# Side-chain edits in a nanobody against a bacterial C_GCAxxG_C_C protein

The target was a bacterial protein of the C_GCAxxG_C_C family. The modelled site spanned helices and loops in its N-terminal portion, together with a helical patch nearer the C-terminus.

Target sequence: MSRVSQAVELFQQDCACSQAILATYGETLGLDRNRALRLATGFAGGMRMGETCGAVTGALMVLGLRHGGDHSGTRRGRDAVYAAVQQFTSRFQQRNGSVICKDLLGCDISTPEGMQTARQQNLFKTKCTRMVQDAAEILEDMAPGLPPRHD

Starting nanobody (VHH) sequence: QVKLEESGGGSVQAGGSLRLSCAASGHLFNVLGMGWFRQVPGKEREGVARIGRWMGITWYADSVRDRFTISQDNAKNTVYLQMNSLKLEDTAIYYCTLRRLKPSRDIEFERVWGQGTQVTVSS

Predicted complex (target, then binder):
Amino acid sequence: MSRVSQAVELFQQDCACSQAILATYGETLGLDRNRALRLATGFAGGMRMGETCGAVTGALMVLGLRHGGDHSGTRRGRDAVYAAVQQFTSRFQQRNGSVICKDLLGCDISTPEGMQTARQQNLFKTKCTRMVQDAAEILEDMAPGLPPRHD
Amino acid sequence: QVKLEESGGGSVQAGGSLRLSCAASGHLFNVLGMGWFRQVPGKEREGVARIGRWMGITWYADSVRDRFTISQDNAKNTVYLQMNSLKLEDTAIYYCTLRRLKPSRDIEFERVWGQGTQVTVSS
Repeated sequence: MSRVSQAVELFQQDCACSQAILATYGETLGLDRNRALRLATGFAGGMRMGETCGAVTGALMVLGLRHGGDHSGTRRGRDAVYAAVQQFTSRFQQRNGSVICKDLLGCDISTPEGMQTARQQNLFKTKCTRMVQDAAEILEDMAPGLPPRHD
Repeated sequence: QVKLEESGGGSVQAGGSLRLSCAASGHLFNVLGMGWFRQVPGKEREGVARIGRWMGITWYADSVRDRFTISQDNAKNTVYLQMNSLKLEDTAIYYCTLRRLKPSRDIEFERVWGQGTQVTVSS
């Protein structure tokens, strides 16, 4: 099973979008899955405010792990992480039009009315699943030195 | 070790209501969600309702939609199933279940089951 499929499956098995991304991609970068789930919790639901999508914030945490390593305290290390973040968010915006949860869903799930709308319109199964898939695909496309997808 | 304790089952006449409860205890790390299955003797267990721990996303079987409501109290690690407008065909053993991510290198899921509680609907 591909890592993109694993991230989507975690989301479909009731992980939050931020948890699905960080637990899938963080493990190969030294972050165990229990800690990934706990760390990513607060980013779910657009950081509980309908703001930045959890699939995006989960990916940003992966980029920090991927590029931040032993160089995180240096200007070069910070610049590398910042550039990766800008590239990721640009690609995500090109695919989806926004990085903001309430824009992506068309409702604000931090409110009772928005949550009910999302449930009634099945937005978690449709739009949020696509957001997790897109974030995972972009992370894979950006990965330096990874072997090509299995042919 | 995780343990699930169900309560609230029993007998009720058609059209009536029951509320099931399920409390989880033990090692609850990596729990993704909780829910209910039911089983009529001689048939396979079928999903009834579930709720995701983190986003509160709910799912219902078509046969119970709009009659049953699942809710959770995460501080108590407890889920509730409010069953309204009960029908004869709702008679079954109801099993509480939870799903968690196993602590392994591969993504693997584990399901834990309660002992079941009988719900009997009579005319």

All structures and effects on binding described here were computed, and none was measured. Numbering is sequential along each chain and follows no antibody scheme. Every edit was made in the binder, on the best design so far.

## The CDR3 backbone and CDR2 surface

In step 1, Ser104→Arg in CDR3 was predicted to be neutral and was not kept. Both residues hydrogen-bonded to target Arg33 through their backbone, which probably made the side chain unimportant.

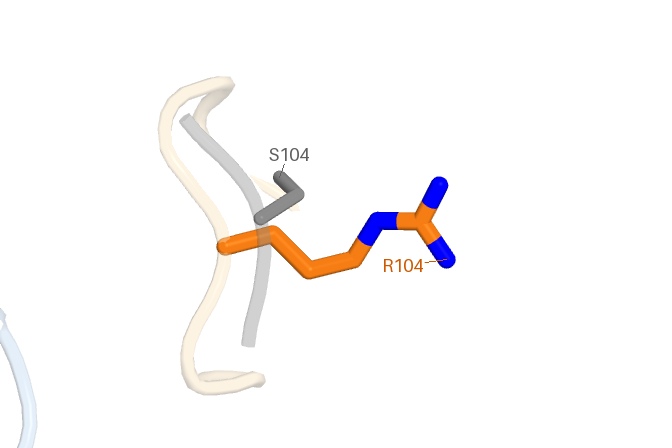
Ser104→Arg, with the old side chain gray and the new one orange; target residues, blue in the close-ups, are too distant to be drawn here. In every panel, a dashed line is a polar contact in that particular model; the description keeps to bonds found in a majority of the models.

With Trp54→Val in CDR2 (step 2), predicted affinity rose sharply, and the edit was carried forward. Tryptophan had rested against target Gln19 and Thr41, whereas valine met Ala16 and Thr41. A compact hydrophobic group apparently suited this surface better than a bulky indole.

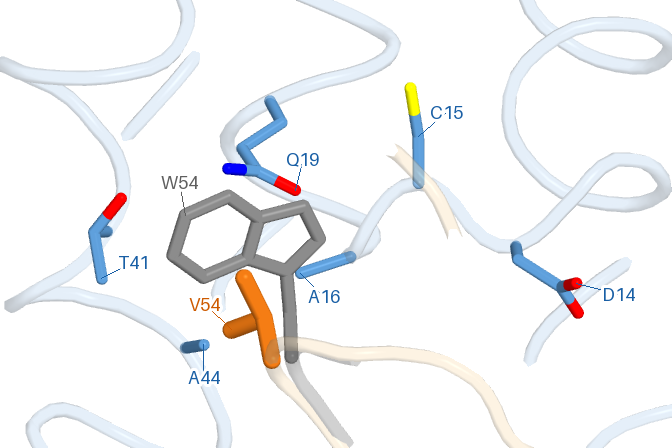
Trp54→Val with target Asp14, Cys15, Ala16, Gln19, Thr41 and Ala44.

## CDR1 and CDR3 along the N-terminal helices

Step 3, Phe29→Ser + Asn30→Thr + Arg99→Lys + Glu110→Tyr, ranked better, and all four edits were retained. In CDR1, residue 29 stayed peripheral, while Thr30 lay against target Asn34 and Arg38, giving up asparagine's hydrogen bond to Asn34 and contact with Leu37. In CDR3, Lys99 preserved the hydrogen bonding to target Gln13 and the salt bridge to Asp14, and also packed against that aspartate. Residue 110 made no lasting contact in either form. Closer packing may have helped, but no single edit could be credited.

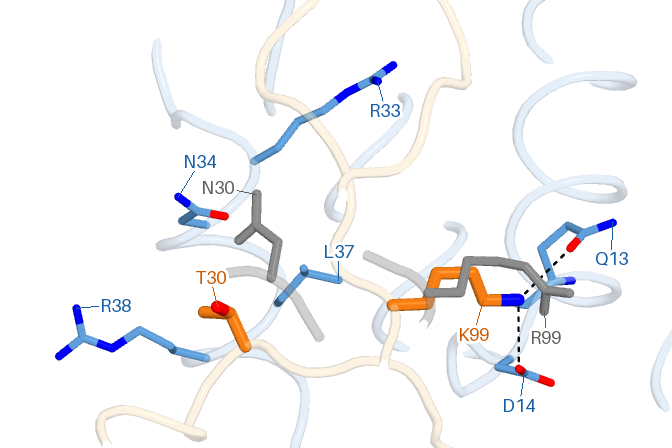
Asn30→Thr + Arg99→Lys with target Gln13, Asp14, Arg33, Asn34, Leu37 and Arg38.

Arg105→Lys in CDR3 (step 4) left the ranking essentially unchanged and was set aside. Lysine reached target Glu27 without forming a salt bridge, and the backbone hydrogen bond to target Arg33 persisted, consistent with a conservative exchange.

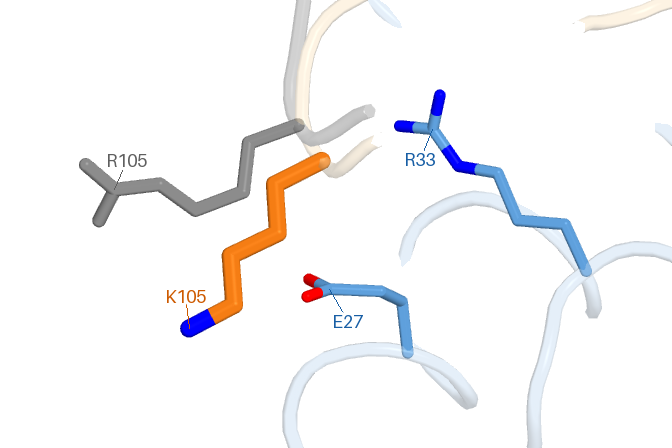
Arg105→Lys with target Glu27 and Arg33.

In step 5, Lys102→Asp in CDR3 ranked far lower and was discarded. Either residue only grazed target Arg33, so local contacts did not explain the result. The charge reversal may have acted indirectly, since binder Lys99 lost its hydrogen bond to the backbone of target Gln13.

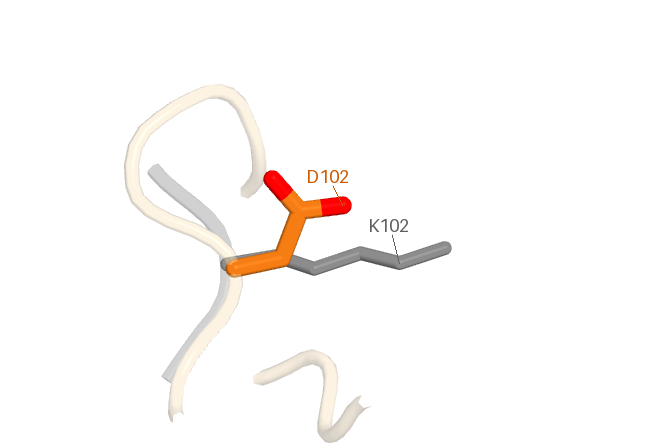
Lys102→Asp, with no target residue near enough to be drawn.

Step 6, Ile107→Tyr in CDR3, was expected to reduce affinity, and isoleucine stayed. It had lain across target Gln6, Glu9 and Leu10. Tyrosine traded Glu9 for Arg33 and hydrogen-bonded to the backbone of target Ala23. Despite that added bond, the larger ring may have fitted the helix less well.

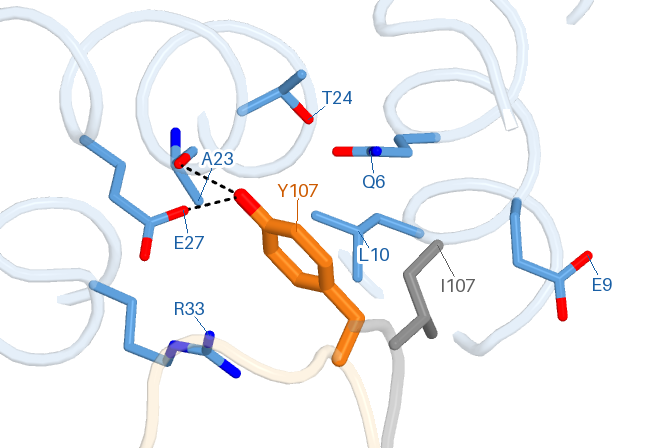
Ile107→Tyr with target Gln6, Glu9, Leu10, Ala23 and Arg33 among the residues drawn.

After Phe109→Leu in CDR3 (step 7), predicted affinity fell, and the edit was dropped. Leucine still touched target Gln13, but nearby binder Ile107 lost contact with target Glu9. A flat aromatic ring may cover the glutamine and support the loop better than a branched chain.

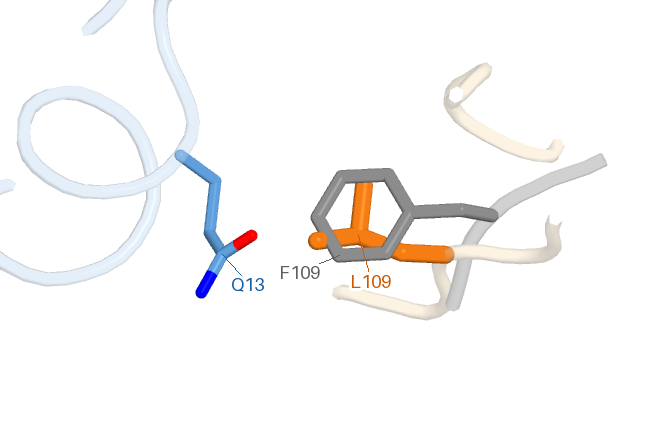
Phe109→Leu with target Gln13.

## Around the target's Asp14 loop

Step 8 combined Thr30→Asn + Met55→Lys + Lys99→Ser + Arg111→Tyr, ranked far worse and was rejected. The variant could not be placed reliably on the target, leaving its contacts unknown. It put a charge where binder Met55, in CDR2, had met target Ala16, Ala44 and Gly45, and removed the lysine paired with target Asp14. Either change could have been costly, although the edits were not separated.

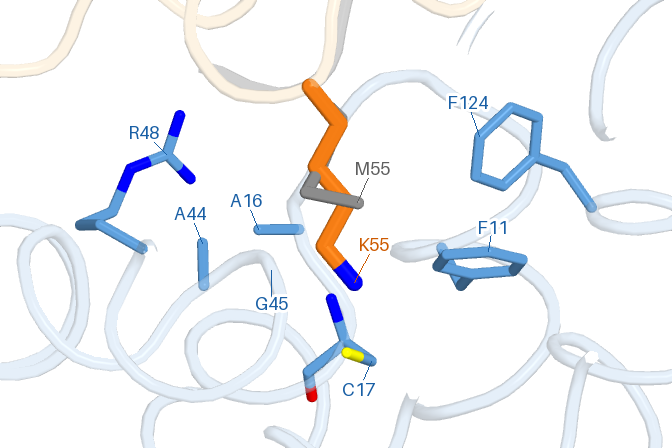
Met55→Lys, with the variant laid onto the earlier design's pose, near target Phe11, Ala16, Ala44, Gly45 and Phe124.

Ser29→Phe + Thr30→Asn + Val54→Trp + Lys99→Asn (step 9) was predicted to be strongly deleterious and was not adopted. The binder shifted, leaving its residues 29 and 30 without stable contacts and bringing Trp54 to target Asp14 and Arg119. Asn99 still hydrogen-bonded to target Gln13, but the salt bridges from binder positions 50 and 99 to Asp14 disappeared. Restored bulk at 54 and lost charge at 99 were both plausible causes.

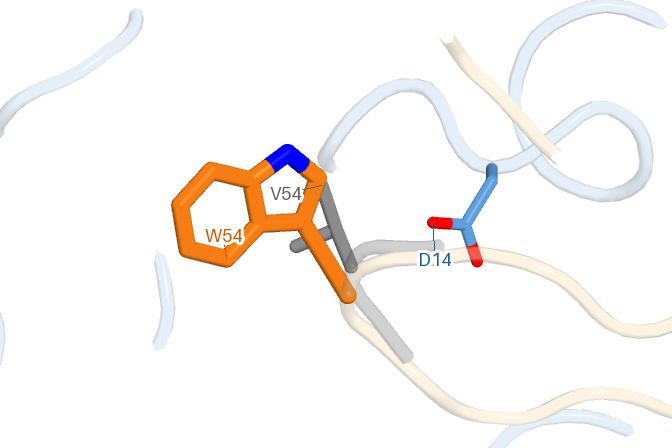
Val54→Trp with target Asp14, the old binder laid onto the new pose.

In step 10, Gly52→Lys in CDR2 ranked much lower, so glycine remained. It had scarcely reached target Asp14, with which lysine formed a salt bridge. However, binder Arg50 lost its own bridge to that residue, suggesting that the long new side chain displaced an established partner.

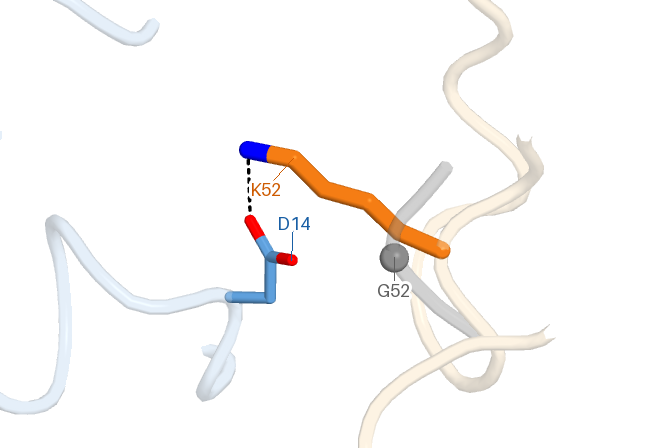
Gly52→Lys with target Asp14.

With Met55→Val (step 11), predicted affinity fell steeply, and the edit was discarded. Valine touched target Phe124 but lost methionine's contacts with Ala16, Ala44 and Gly45. Hydrophobicity alone seemed insufficient, as reaching these small residues probably required a long, flexible side chain.

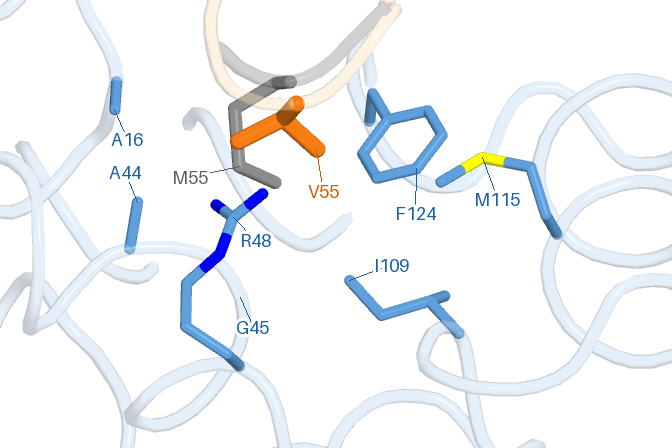
Met55→Val with target residues including Ala16, Ala44, Gly45 and Phe124.

Step 12, Lys99→Thr alone, ranked far worse and was not kept. No dependable binding geometry emerged. Short and uncharged, threonine presumably could not replace lysine's hydrogen bonds to target Gln13 and salt bridge to Asp14, in line with the variants carrying serine or asparagine here.

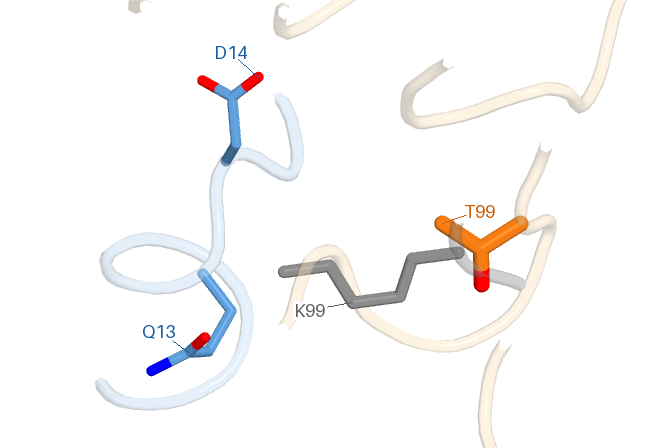
Lys99→Thr with target Gln13 and Asp14.

Gly33→Ser in CDR1 (step 13) was predicted to be beneficial and joined the best design so far. Glycine had made only marginal contact with target Asp14, whereas serine sat against it and formed a hydrogen bond. Binder Arg50 also gained packing there. The small hydroxyl apparently supplemented the aspartate's existing partners without crowding them.

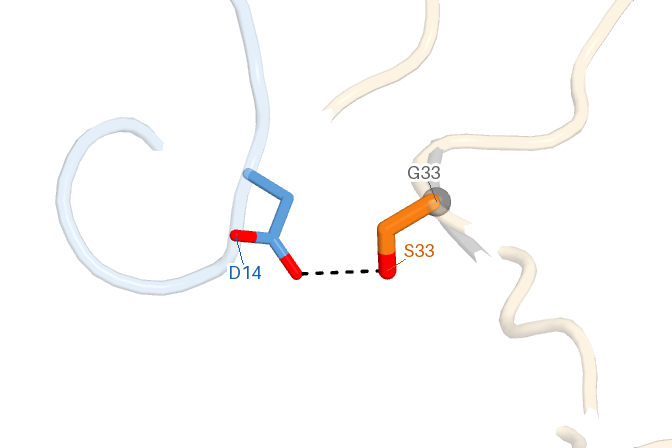
Gly33→Ser with target Asp14.

## The flanking packing surfaces

In step 14, Phe109→Met ranked lower, and phenylalanine was retained. Contact with target Gln13 survived, while binder Leu32 lost target Leu37 and binder Met55 lost target Phe124. The local contacts did not explain the decline, but together with the leucine result it suggested a preference for the aromatic ring.

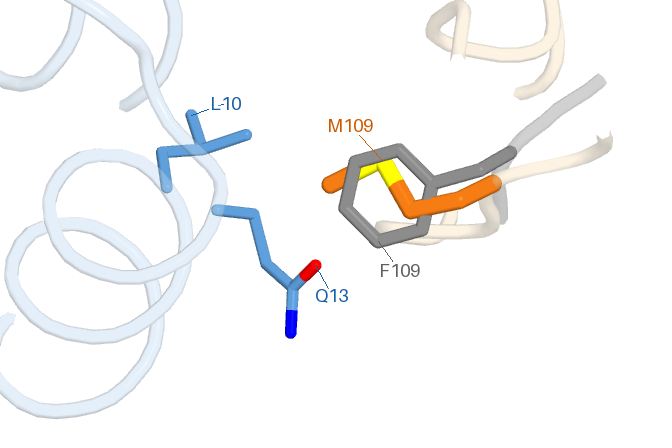
Phe109→Met with target Leu10 and Gln13.

Ile57→Glu in CDR2 (step 15) was expected to reduce affinity and was rejected. Isoleucine had contacted target Phe11 and Phe124. Glutamate kept only Phe124 and brought its carboxylate near target Asp14, probably adding charge repulsion to the loss of hydrophobic packing.

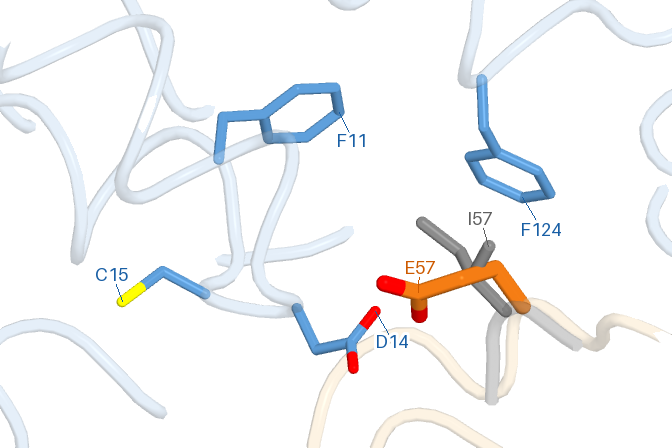
Ile57→Glu with target Phe11, Asp14, Cys15 and Phe124.

## The whole interface

The best design overall came from step 13 and ranked far better than the start, with a confidently predicted interface. It carried Phe29→Ser + Asn30→Thr + Gly33→Ser + Trp54→Val + Arg99→Lys + Glu110→Tyr.

Final sequence: QVKLEESGGGSVQAGGSLRLSCAASGHLSTVLSMGWFRQVPGKEREGVARIGRVMGITWYADSVRDRFTISQDNAKNTVYLQMNSLKLEDTAIYYCTLKRLKPSRDIEFYRVWGQGTQVTVSS

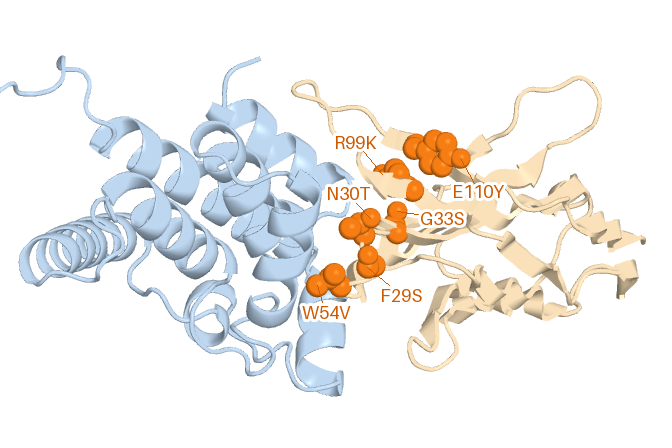
The final complex, with the target pale blue, the binder pale orange and the side chains that differ from the start as orange spheres.

The predictions favored a binder that surrounded target Gln13 and Asp14 with complementary polar groups: a long cationic side chain at 99, the salt bridge from Arg50 and a small hydrogen-bond donor at 33. Around these, they favored hydrophobic binder residues of particular shapes, namely compact valine at 54, long methionine at 55, isoleucine at 57 and 107, and aromatic phenylalanine at 109. Binder positions 104 and 105 held target Arg33 through their backbone and tolerated the substitutions tried.

The predictions argued against bulk at binder positions 52, 54 and 107, a short neutral residue at 99, a shortened side chain at 55, and negative charge at 57 or 102. An added hydrogen bond or salt bridge was no assurance of a better rank when existing contacts gave way to accommodate it.